Substitutions in a nanobody against the Arf-GAP domain of human stromal membrane-associated protein 1

Target sequence: QLILSKLLREEDNKYCADCEAKGPRWASWNIGVFICIRCAGIHRNLGVHISRVKSVNLDQWTAEQIQCMQDMGNTKARLLYEANLPENFRRPQTDQAVEFFIRDKYEKKKYYDKNAIAI

Starting nanobody, numbered sequentially along the chain: QVQLVESGGGVVQPGRSLRLSCAASGFTITLSLLGWYRQAPGKQRELVASINSFTGSTNYADSVKGRFTISRDNSKNTMYLQMNSLKPEDTAVYYCATLIITHRIRERYWGQGTQVTVSS

Folding the sequences together gives this model.
Amino acid sequence: QLILSKLLREEDNKYCADCEAKGPRWASWNIGVFICIRCAGIHRNLGVHISRVKSVNLDQWTAEQIQCMQDMGNTKARLLYEANLPENFRRPQTDQAVEFFIRDKYEKKKYYDKNAIAI
Amino acid sequence: QVQLVESGGGVVQPGRSLRLSCAASGFTITLSLLGWYRQAPGKQRELVASINSFTGSTNYADSVKGRFTISRDNSKNTMYLQMNSLKPEDTAVYYCATLIITHRIRERYWGQGTQVTVSS
């Protein structure tokens, strides 16, 4: 869709919200993030009560789902879900480490902004 | 270039109020984590208050809860600290700080500081 293509041209949306791989072509539309195919698979394993995954190019999108992506995006999601990352955090590189990080981030909300202490 | 400039410090009597300002340039505060720190002589710098500009979530040190209020004005790209019911133990250099987060950057920037002195 034209709107989703425009969103993907925003700088932070050019990289997977979780592992930072270039050129994400998948999304979690309820969270509002663009993610790569590997991270999309992990998001599916979280369950639909946490993450609802769609392909940007291959799936049909409702106006509501597109609006969710317009309202959030990877920049705002990072401020919400990664507000409290530890000092000198490094993105995990292996599949297992990425899975643990995604579960910590969205399932456990370990880094979530509840009490903006991260500064 | 990211720059933070504090103002509004001064010498006041106990029980009075001051409002600190932090003017930001080189970035917009609307998508950043913002905070005030203070450092008294011989002590370590401590977080006083913080705000997540996106969510509006705030946090305060126990010693200032109910007396200090952090806020911002996005149109002026400026953060504030309203300090009411000031006590001698609030005497310190106050620093504003930001944590800028993008897909590749998680970096903290500091202002130069402004002195607040609470004394009879």

All structures and effects on binding described here were predicted by computation, and none was measured.

Variant 1. H103Y, in CDR3, left predicted binding essentially unchanged. The histidine had rested against target E11 and Y15 and hydrogen-bonded to D12. The tyrosine lay against target Y15 and E20, with a backbone hydrogen bond to D12, so one ring apparently served as well as the other. The starting design remained the parent.

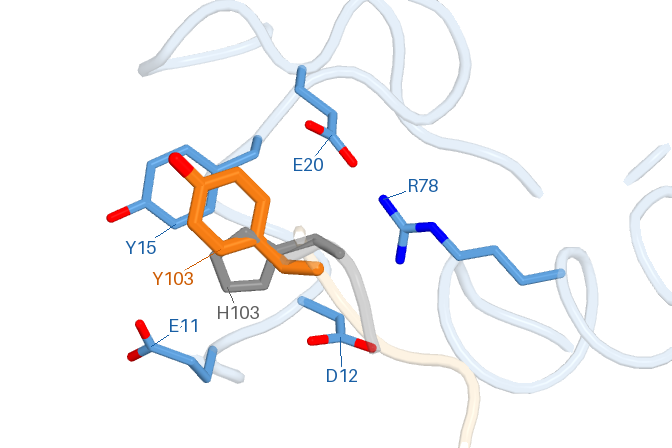
H103Y, with the old side chain in gray, the new one in orange, and target E11, D12, Y15, E20 and R78 in blue. The close-ups each come from a single predicted structure, whose polar contacts are dashed; a bond that most other predictions lack is treated as absent in the text.

Variant 2. L33I in CDR1, with H103Y and R104G in CDR3, was favored by the calculation and became the parent. I33 kept the leucine's contact with target L79 and added A83, while Y103 again met target Y15 and E20. R104 had only grazed target E20, whereas G104 made a backbone hydrogen bond to it, perhaps because glycine can adopt conformations that other residues resist. H103Y had been neutral alone, which points to the other substitutions or to the combination, without singling out any one.

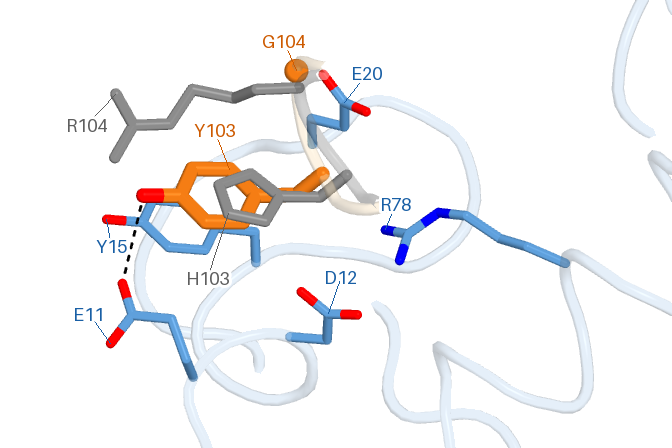
H103Y and R104G beside target E11, D12, Y15, E20 and R78.

Variant 3. T55I, in CDR2, was predicted to weaken binding and was dropped. The threonine had touched target L80, D113 and A116 and hydrogen-bonded to D113. Isoleucine stayed against L80 and D113 but lost A116 and the hydrogen bond. The likely cost was facing a carboxylate with a hydrocarbon where a hydroxyl had been.

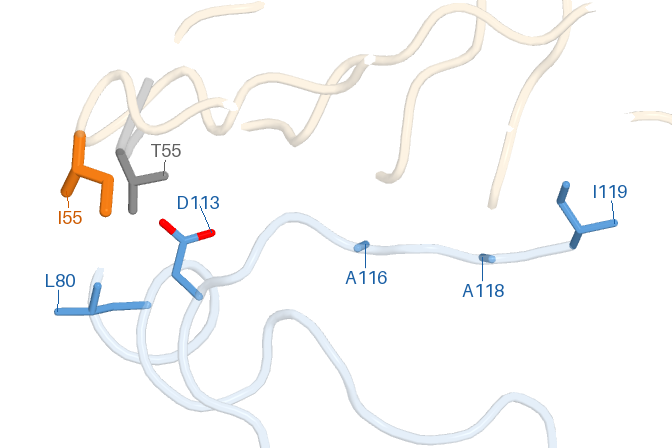
T55I among target L80, D113, A116, A118 and I119.

Variant 4. The combination of S53T, Y103R and G104R was disfavored, so the parent stood. Nanobody position 53, in CDR2, made no lasting target contact with either side chain. R103 formed a salt bridge to target E11 and a hydrogen bond to Y15 but left E20, and R104 gave up the glycine's backbone bond to that same glutamate. A looser hold on E20 may have contributed, although the substitutions cannot be separated here.

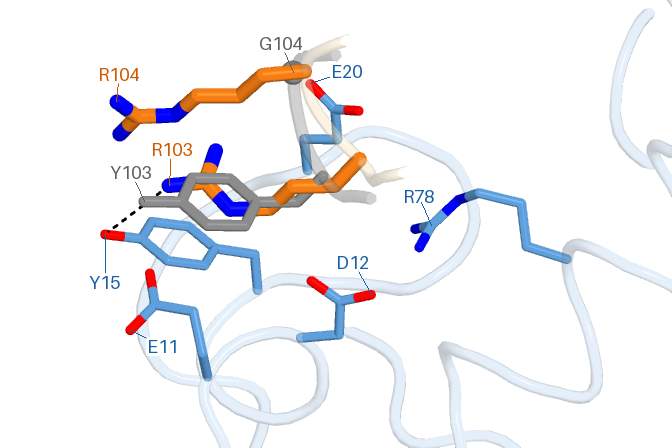
Y103R and G104R with target E11, D12, Y15, E20 and R78.

Variant 5. With I101Y, in CDR3, predicted binding weakened, and the isoleucine was retained. Both side chains lay against target R78, and the tyrosine added a hydrogen bond to the backbone of target E82. Elsewhere, however, nanobody L31 lost target K76 and L79, and nanobody Y103 lost target E20. The bulkier ring seems to have gained its bond at the expense of neighboring packing.

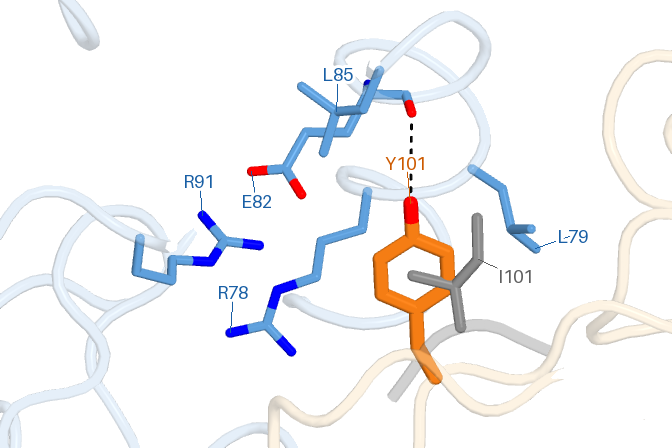
I101Y near target R78, L79, E82, L85 and R91.

Variant 6. T102G, also in CDR3, was predicted to strengthen binding and was carried forward. Threonine and glycine alike only brushed target D12, E20 and R78, so the contacts do not explain the gain. Glycine may have eased strain in the loop between nanobody I101 and Y103, which both engaged the target.

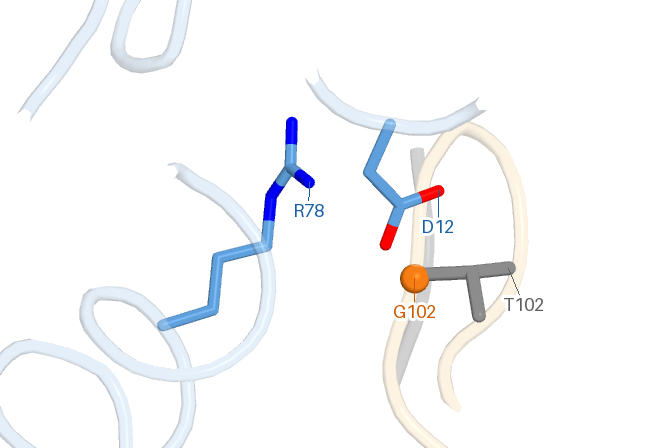
T102G alongside target D12 and R78.

Variant 7. E107K was slightly favored and joined the parent. Neither residue at this CDR3 position held a persistent target contact, and the only change was that nanobody I33 lost target L79, which hardly explains an improvement. Since CDR3 faced several acidic target residues, including D12, E20 and E87, the charge reversal might have helped at a distance.

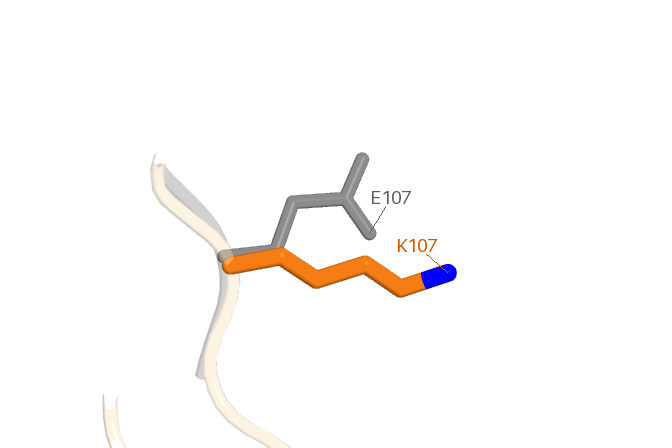
E107K, with no target residue close enough to be drawn.

Variant 8. Y103R, this time alone, was strongly disfavored and was discarded. The parent's tyrosine had sat against target Y15 and E20, with a backbone hydrogen bond to D12. Arginine kept that packing and gained a salt bridge to target E11, but the bond to D12 disappeared. Nanobody R106 also exchanged its hydrogen bonds to the backbone of target E82 and A83 for bonding to the backbone of L85. This suggests a shift in CDR3 that the salt bridge could not repay, however attractive arginine looked beside an acidic patch.

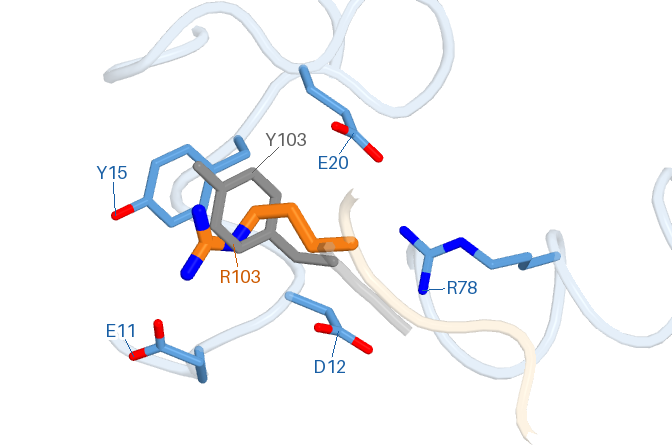
Y103R facing target E11, D12, Y15, E20 and R78.

Variant 9. S32A, in CDR1, made no appreciable difference to predicted binding and was not adopted. Alanine, like serine, made only glancing contact with target L79, so the hydroxyl appeared dispensable. A new hydrogen bond from nanobody S57 to the backbone of target N115 brought no evident benefit.

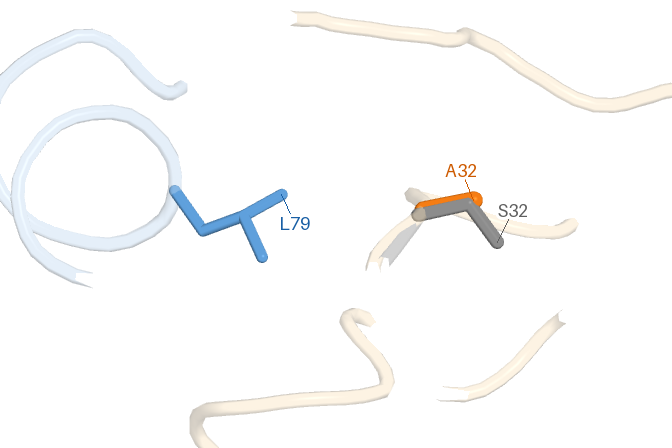
S32A next to target L79.

Variant 10. The reversion Y103H was neither favored nor disfavored, and the parent kept its tyrosine. Histidine reproduced both the backbone hydrogen bond to target D12 and the packing against Y15 and E20. Other contacts shuffled, with target I119 passing from nanobody F54 to framework Y37, for example. As in the first variant, the two rings seemed interchangeable.

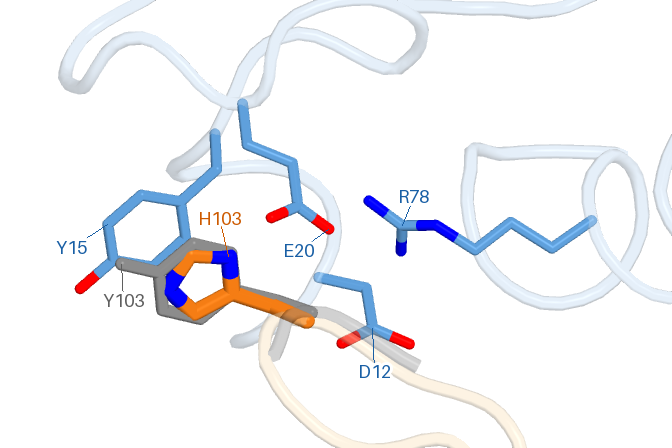
Y103H with target D12, Y15, E20 and R78.

Variant 11. S32I was predicted to weaken binding, leaving serine in place. Despite its size, isoleucine still only skimmed target L79. The differences appeared in CDR2, where F54 lost target I119 and T55 traded target L80 for I119. The larger side chain may have nudged that neighboring loop.

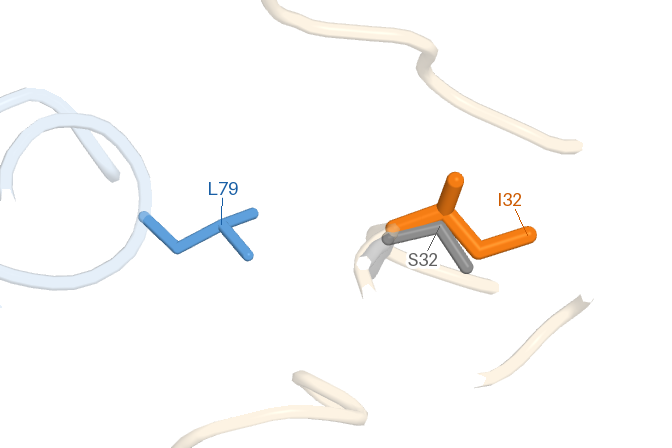
S32I beside target L79.

Variant 12. S32V was favored by the calculation and gave the new parent. Valine was as marginal a neighbor of target L79 as serine had been, and no contact changed to account for the result. Given that alanine was neutral and isoleucine disfavored, one reading is a narrow size preference within the nanobody: valine may have filled enough space to steady CDR1 without crowding CDR2.

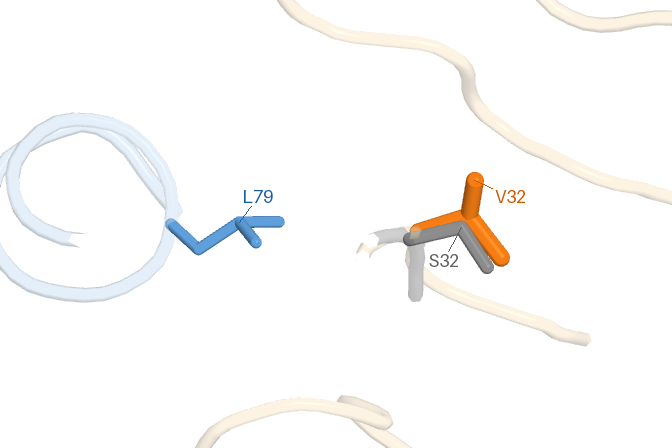
S32V near target L79.

Variant 13. Together, V32A, I33K and Y103R weakened predicted binding, and none was kept. A32 remained at the fringe of target L79, while K33 replaced the isoleucine's packing against target A83 with a hydrogen bond to its backbone. R103 made a salt bridge to target E11, a hydrogen bond to Y15 and backbone hydrogen bonds to D12 and R78. Meanwhile, nanobody I101 lost target R78, and nanobody G104 lost its bond to target E20. The outcome agreed with the earlier penalty for Y103R, although removing the valine or introducing the lysine could also have contributed.

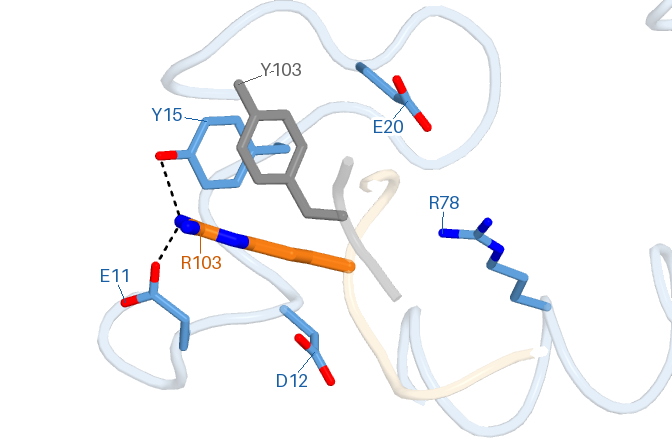
Y103R amid target E11, D12, Y15, E20 and R78.

Variant 14. Y103W came out about level with the parent, which was retained. Tryptophan preserved the backbone hydrogen bond to target D12 and the contact with Y15. It gave up target E20, but spread over E11 and D12 and hydrogen-bonded to E11. The site evidently had room for a larger ring without rewarding it.

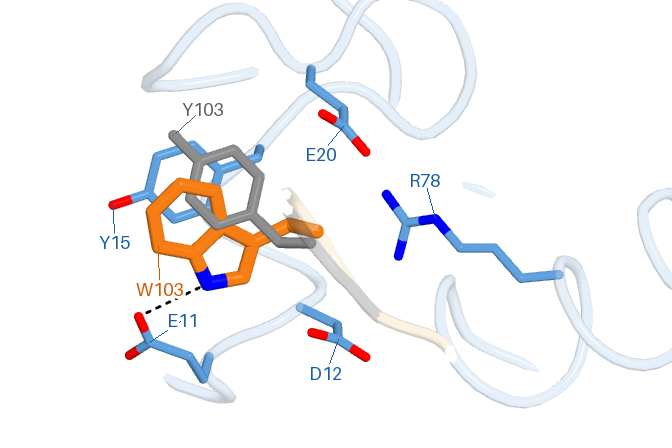
Y103W against target E11, D12, Y15, E20 and R78.

The best design overall was variant 12, carrying S32V, L33I, T102G, H103Y, R104G and E107K. The calculation favored it over the start by a wide margin, and its interface was modelled with confidence.

Final sequence: QVQLVESGGGVVQPGRSLRLSCAASGFTITLVILGWYRQAPGKQRELVASINSFTGSTNYADSVKGRFTISRDNSKNTMYLQMNSLKPEDTAVYYCATLIIGYGIRKRYWGQGTQVTVSS

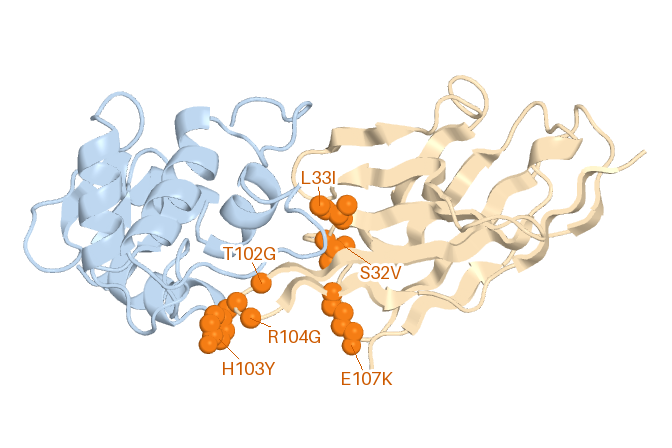
The final complex, with the target in pale blue, the nanobody in pale orange, and side chains that differ from the start as orange spheres.

Taken together, the predictions favored hydrophobic side chains on the target's helical surface: nanobody L31 and F54 covered target M72, T75, K76 and L79, with I101 against target R78 and I33 against nearby target A83. Target D113 was met by the small polar side chains of nanobody N52, T55 and S57. In CDR3, R106 bonded to the backbone of target E82 and A83, and R108 paired with target E87. Of these nanobody positions, only 33, 55 and 101 were varied, so the roles of the rest come from modelled contacts alone.

Near target D12, Y15 and E20, the calculation preferred an aromatic ring at nanobody position 103, whether histidine, tyrosine or tryptophan. It favored glycine on either side, although the evidence at 104 came only from combined substitutions. Away from the main contacts, it favored valine at nanobody position 32 and, slightly, lysine at 107. The predictions argued against arginine at 103, tyrosine at 101, and isoleucine at 32 or 55, and they suggested that a new salt bridge or hydrogen bond was not worth disturbing the contacts around it.